The target was a DUF493 domain-containing protein from Sulfurimonas sp., and the sequence used may represent a single domain of it. The binder was an antibody Fv, made of the variable domains of a heavy chain (HC) and a light chain (LC).

Target sequence: MDAQVKSEEKYAKLSIAYEGKKESELVCSTVDKIIAKYDIQPLTYTCNISDTKNVMVIEYQDDADRVVGDIFEEIIKTLDIPICD

Starting design: VH: DVQLQESGPSLVKPSQTLSLTCSVTGDPSYVKILSWIRKFPGNRLEYMGFVNIDDYSEYNPSLKSRISITRDTSKNQYYLDLNSVTTEDTATYYCANMNLTYWGQGTLVTVSA VL: DIVLTQSPATLSVTPGNSVSLSCRASQSVYSFLHWYQQKSHESPRLLIKYASKLESGIPSRFSGSGSGTDFTLSINSVETEDFGMYFCQQDSRLLLTFGGGTKLEIK

Structure prediction before any mutation:
Amino acid sequence: MDAQVKSEEKYAKLSIAYEGKKESELVCSTVDKIIAKYDIQPLTYTCNISDTKNVMVIEYQDDADRVVGDIFEEIIKTLDIPICD
Amino acid sequence: DVQLQESGPSLVKPSQTLSLTCSVTGDPSYVKILSWIRKFPGNRLEYMGFVNIDDYSEYNPSLKSRISITRDTSKNQYYLDLNSVTTEDTATYYCANMNLTYWGQGTLVTVSA
Amino acid sequence: DIVLTQSPATLSVTPGNSVSLSCRASQSVYSFLHWYQQKSHESPRLLIKYASKLESGIPSRFSGSGSGTDFTLSINSVETEDFGMYFCQQDSRLLLTFGGGTKLEIK
């Protein structure tokens, strides 16, 4: 399981690469629970790379960069994903 | 401060492809994800889909077999193509940002023989 | 798909009176329910975001309430410029959906 963050002015995206049924269930439930705690709503969707490999994408277009950073950090920590530079 | 404007034909024949352009002027940072929405006669609104900054698109499942949403970053333009139209596709078409706070003026497209 | 049901379809009111518009969701949308106004020949205009937060530049006579499945838009002391269509919209999950609208008209 791996993650990447992309940020620009008024925009941020978290991409979570995962594989298999167990990771899919963990990623979906974790993201849904965390997103629901905040008063800003992303676009969330899944790109199927293969039958077993997926990337979930969470995109915000919002002026509240601090809140979005907190949301992504909580997701990453809850999923125990090591962060690449 | 950003402005969105739809353009394209106002009349399309059944079975043809409906093609529209959304032009973005002003500060493009307000539009990183571009959505298309349509309003049918009778005031029903339908979300059609979006395209993001990586050229990835997602579509309303009811349209997925015949819709394409794309962009050209060099022109700050976004495109809607809807194939094999019928009279039921007659609607006012809007482009909007992700949060649906900035909308184009809308363009009426009539599908008629 | 999350179905949003607005009622009434048409609401006739004398200016100066107050009204309430209903939006009901087929499943919980939490607070991710927004209200738009659309006048003839105009684009939709955001009034209330996240069920109860007034958008900047919108008159304070507009207010929103509710969470989960039942939501209300209230207009205190309706003015003549308030007549038009009102839509609720949810973004709790893709596919984004809209209510069928309520037409506010002069009595």

The site comprised a strand surface bearing Y11, L43, Y45, E59 and Q61, together with the neighbouring helix around A36 and the loop from D39 to Q41. Numbering is sequential along each chain, and binder residues carry the prefix HC or LC, whereas target residues have none. Every structure and effect reported here was computed by modelling the interface, and none was measured.

## Step 1: HC K32G and HC N97Q

Together, HC K32G and HC N97Q made predicted binding weaker than in the starting design, which remained the current lead. HC K32 had formed a salt bridge with E8, lain against Y11 and Q61, and hydrogen-bonded to Q61 through its backbone, while HC N97 had only grazed Q61. The variant could not be placed reliably. Glycine's lack of a side chain was a plausible cause, but the edits were not separated.

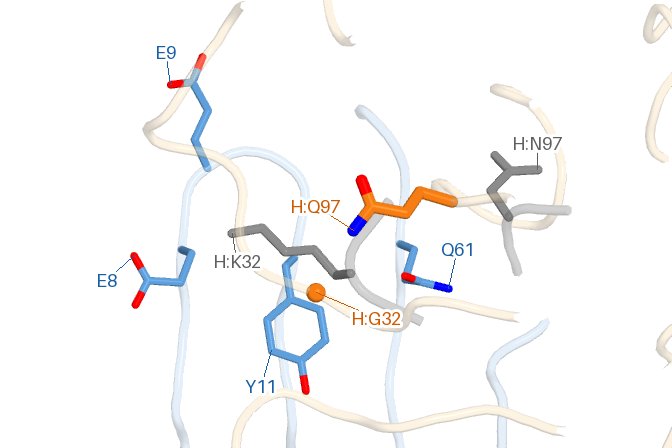
HC K32G and HC N97Q near E8, Y11 and Q61, with old side chains in gray, new ones in orange and target residues in blue. The close-ups each come from a single predicted structure, whose polar contacts are dashed; the text counts only contacts that most of the models share.

## Step 2: HC Y56F

Variant HC Y56F was predicted to lower affinity. The tyrosine had rested against Y45 and C47, and the phenylalanine variant had no dependable binding geometry. Only the hydroxyl had been removed, and no hydrogen bond to the target had been assigned to it, so the contacts did not explain the loss.

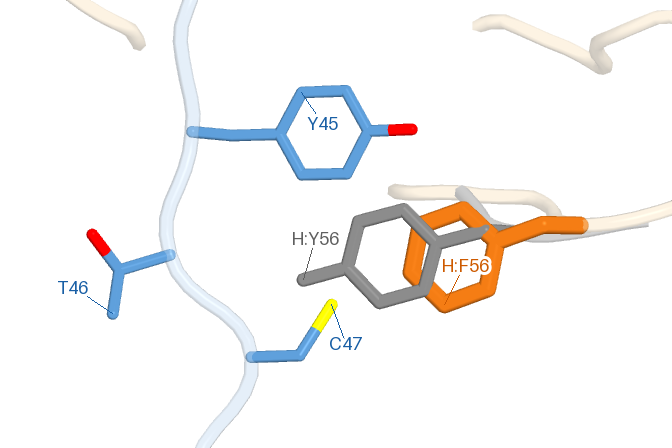
HC Y56F beside Y45, T46 and C47.

## Step 3: HC Y56A

The binder bearing HC Y56A was expected to hold the target less well than the current lead, and its placement was uncertain. Alanine probably could not cover Y45 and C47, although the preceding step suggested that a ring alone was also insufficient.

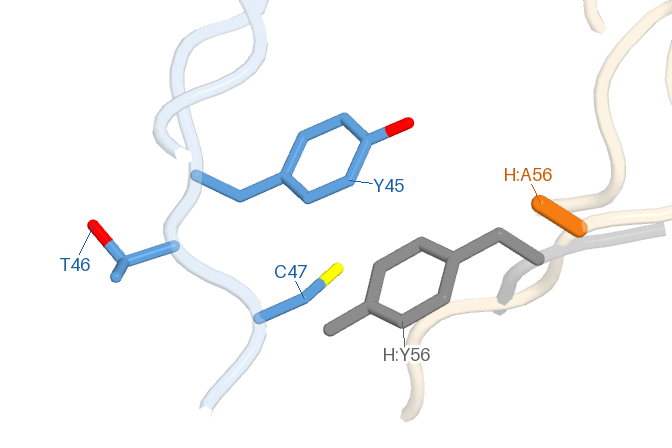
HC Y56A with target residues Y45, T46 and C47.

## Step 4: LC S92Y

LC S92Y left predicted binding about the same and was not carried forward. Both serine and tyrosine hydrogen-bonded to Q41 through their backbone. Such a bond needs no particular side chain, which may explain why the larger residue was tolerated without benefit.

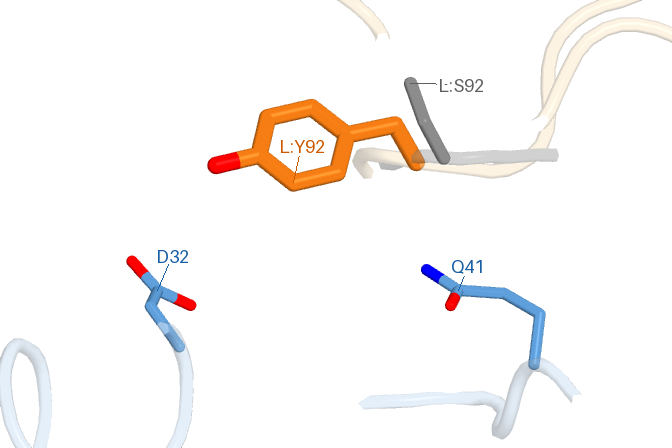
LC S92Y near D32 and Q41.

## Step 5: HC I33A and LC S92Q

The combination of HC I33A and LC S92Q was predicted to be affinity-lowering. HC I33 had nestled against Y11, L43 and E59, and LC S92 had supplied its backbone bond to Q41. No reliable complex emerged. Since LC position 92 had accepted tyrosine, the shortened HC side chain was the likelier cause, though this was not isolated.

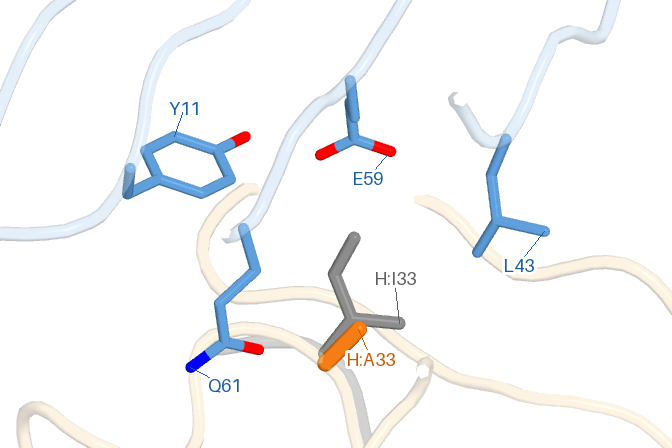
HC I33A, laid onto the earlier design's pose, among Y11, L43, E59 and Q61.

## Step 6: HC F50K

With HC F50K, the binder was modelled as gripping the target far less well than the current lead. The phenylalanine had covered L43 and Y45, and the lysine variant found no convincing position. A flexible, charged side chain was presumably a poor replacement for a flat ring on this hydrophobic patch.

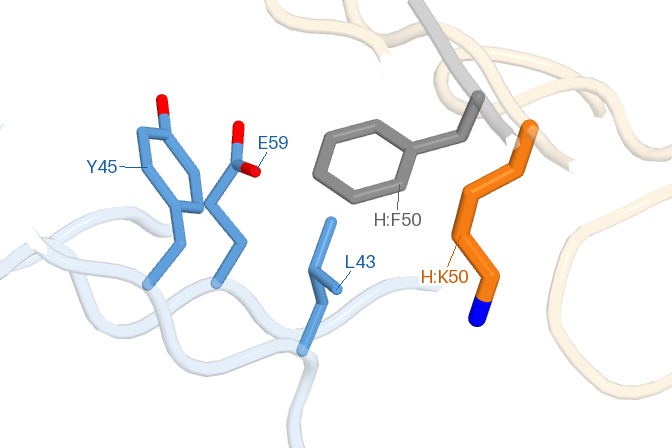
HC F50K facing L43, Y45 and E59.

## Step 7: HC S29G

HC S29G weakened predicted binding. The serine had hydrogen-bonded to Q61 through its backbone, and the variant's orientation was unresolved. Glycine could in principle make the same bond, so its greater flexibility may have unsettled the first HC loop.

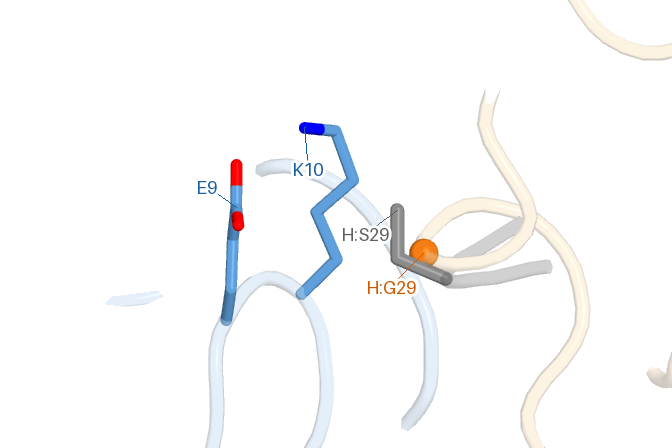
HC S29G near E9 and K10.

## Step 8: HC N52M and LC S92L

The variant combining HC N52M and LC S92L was predicted to lower affinity greatly. HC N52 had hydrogen-bonded to Y45 and E59 while lying against the latter, and LC S92 had made its backbone bond to Q41. The new complex could not be modelled with confidence. Methionine cannot reproduce the bonds of an amide, which offered a likely reason, but the leucine may also have contributed.

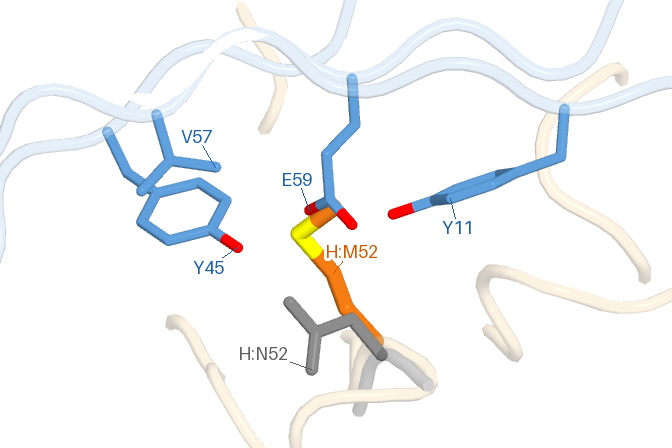
HC N52M, laid onto the earlier design's pose, with Y11, Y45, V57 and E59.

## Step 9: HC I53E

The binder bearing HC I53E was expected to adhere more weakly than the current lead. The isoleucine had leaned on K6 and Y11, and no trustworthy arrangement was found with glutamate. Despite the nearby lysine, an acid probably suited the ring of Y11 less well than a hydrocarbon did.

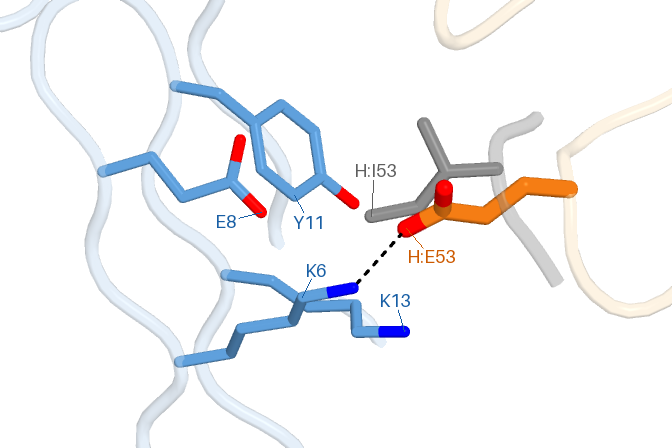
HC I53E among K6, E8, Y11 and K13.

## Step 10: HC N99A

HC N99A made modelled binding weaker. The asparagine had hydrogen-bonded to the backbone of Q61, which alanine's methyl group cannot do. The variant's placement was uncertain, consistent with this bond helping to anchor the third HC loop.

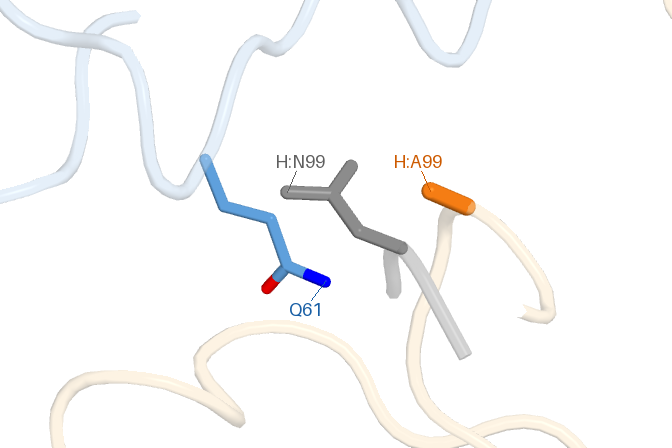
HC N99A beside Q61.

## Step 11: HC K32Y

Variant HC K32Y was predicted to enhance affinity and became the current lead. Tyrosine gave up the salt bridge with E8 but lay against E8, Y11 and Q61, kept the backbone bond to Q61, and added a hydrogen bond to the backbone of E9. Read alongside step 1, this suggested that filling the space mattered more than carrying a positive charge.

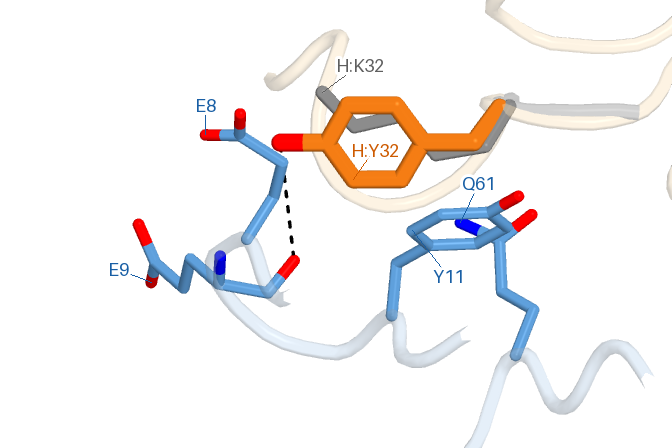
HC K32Y with E8, E9, Y11 and Q61.

## Step 12: LC F32Q

With LC F32Q added, the binder was expected to stick less well than the current lead. The phenylalanine had sat against A36 and Q41, where the helix met the loop, and the variant had no well-defined pose. Glutamine probably lacked the broad nonpolar face suited to that surface.

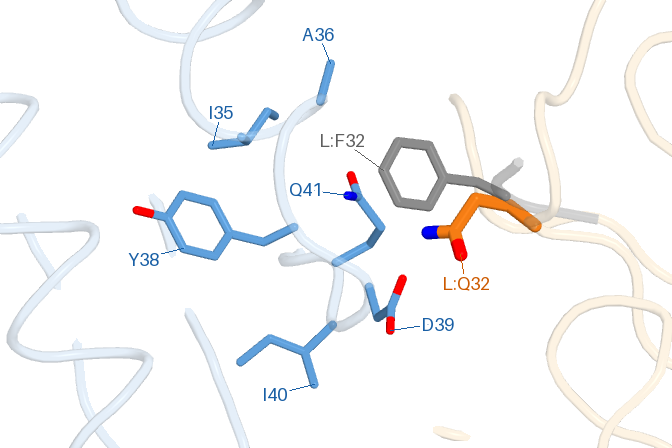
LC F32Q near I35, A36, D39 and Q41.

## Step 13: LC D91R

LC D91R strengthened predicted binding and joined HC K32Y in the current lead. Like the aspartate, arginine touched Q41 and bonded to it through its own backbone, but it also hydrogen-bonded to the backbone of Q41 and reached L43. Elsewhere, LC H34 gained a hydrogen bond to Q41, LC Y50 settled against Q41 and HC E58 against Y45, while LC S92 lost its bond. The benefit plausibly came from arginine's length and hydrogen-bond donors, as no salt bridge appeared.

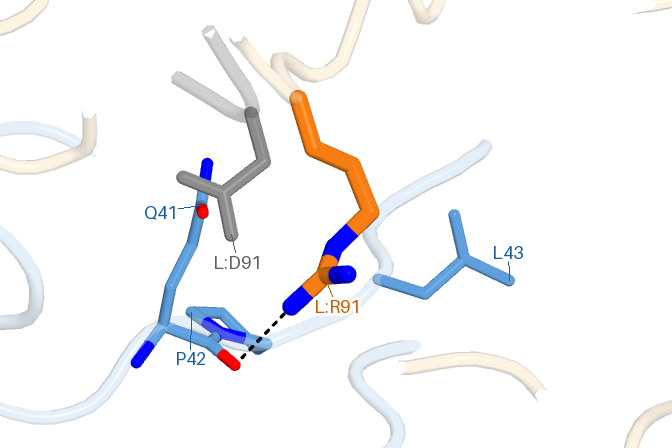
LC D91R beside Q41, P42 and L43.

## Step 14: LC R91I

Variant LC R91I was predicted to be strongly affinity-lowering, so arginine was retained. Isoleucine still touched Q41 but lost the hydrogen bonds and the reach to L43. The contacts of HC S29 with Q61, HC I33 with Y11 and HC E58 with Y45 also disappeared. Hydrogen bonds gained from HC Y30 to K10 and from HC Y32 to the E9 backbone, and a contact between LC L94 and L43, did not compensate. Hydrophobic bulk alone thus seemed inadequate here.

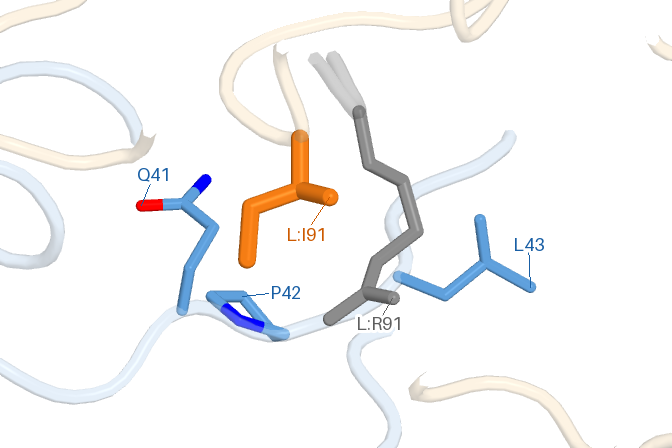
LC R91I with target residues Q41, P42 and L43.

## Step 15: HC Y30L and HC N99D

The binder bearing HC Y30L and HC N99D was expected to hold the target far less well than the current lead. HC Y30 had rested on K10 and bonded to Q61 through its backbone, and HC N99 had bonded to the backbone of Q61. The variant could not be positioned reliably. Losing the ring or exchanging a hydrogen-bond donor for an acid could each have been responsible.

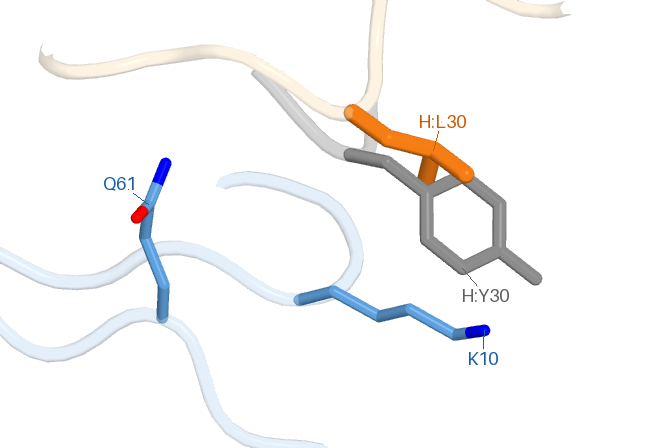
HC Y30L near K10 and Q61.

## Step 16: HC I33F and HC Y56D

HC I33F with HC Y56D made predicted binding much weaker, and no credible complex was obtained. Phenylalanine may have crowded the space that isoleucine had occupied among Y11, L43 and E59, while aspartate put a charge where tyrosine had covered Y45 and C47. Their separate effects were unknown.

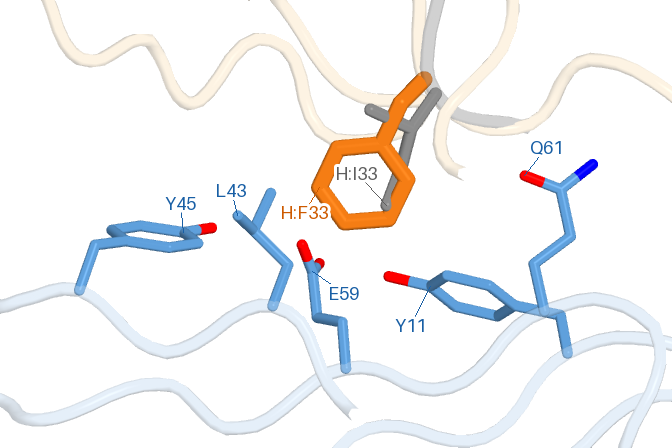
HC I33F among Y11, L43, Y45, E59 and Q61.

## Step 17: HC I53L and LC L94S

The pairing of HC I53L and LC L94S was predicted to enhance affinity greatly and became the current lead. HC L53 kept the isoleucine's contact with Y11. LC L94 had made no consistent contact, whereas LC S94 lay against L43 and formed a backbone-to-backbone hydrogen bond with T44. HC I33 gained a backbone bond to Q61 but left L43, HC M98 gained P42 and lost Y60, and LC H34 lost its bond to Q41. The smaller serine may have let the third LC loop approach the target strand, although neither edit was tested alone.

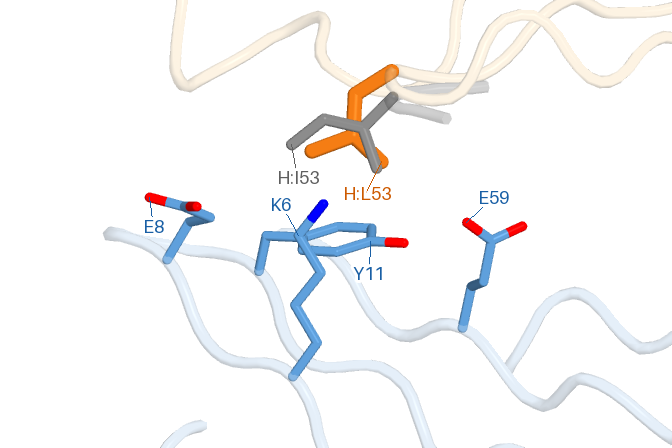
HC I53L near K6, E8, Y11 and E59.

## What the target asked of a binder

The best design overall came from step 17 and carried HC K32Y, HC I53L, LC D91R and LC L94S. Its interface was modelled with confidence, and its predicted binding was far stronger than at the start.

Final design: VH: DVQLQESGPSLVKPSQTLSLTCSVTGDPSYVYILSWIRKFPGNRLEYMGFVNLDDYSEYNPSLKSRISITRDTSKNQYYLDLNSVTTEDTATYYCANMNLTYWGQGTLVTVSA VL: DIVLTQSPATLSVTPGNSVSLSCRASQSVYSFLHWYQQKSHESPRLLIKYASKLESGIPSRFSGSGSGTDFTLSINSVETEDFGMYFCQQRSRSLLTFGGGTKLEIK

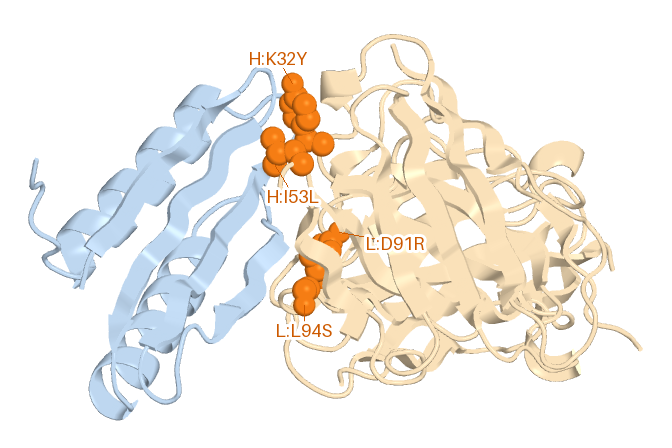
The whole final complex, with the target in pale blue, the binder in pale orange and side chains that differ from the start as orange spheres.

On the HC, the predictions favored covering the strand surface with aromatic and aliphatic side chains: tyrosine at position 32 and leucine or isoleucine at 53 against Y11, phenylalanine at 50 over L43 and Y45, and tyrosine at 56. Isoleucine at 33 and tyrosine at 30 were also retained, though changed only in paired edits. Polar anchors complemented this cover, with HC N52 bonding to Y45 and E59, and HC N99 and the backbone of the first HC loop holding Q61.

On the LC, they favored phenylalanine at position 32 against the helix, arginine at 91 by Q41 and L43, and, with the caveat of its paired edit, serine at 94 beside T44. In the final model, LC R93 also paired with the T44 backbone. Salt bridges joined LC R93 to D32, LC K53 to D39, and HC D54 to K6 and K13, but these positions went untested, as did HC D27, which lay near the like-charged E9.

The predictions argued against placing charges on the hydrophobic contacts at HC positions 50 and 53, introducing glycine into the first HC loop, trimming HC Y56 or LC F32, and replacing the hydrogen-bonding side chains of HC N99 or LC R91 with nonpolar ones.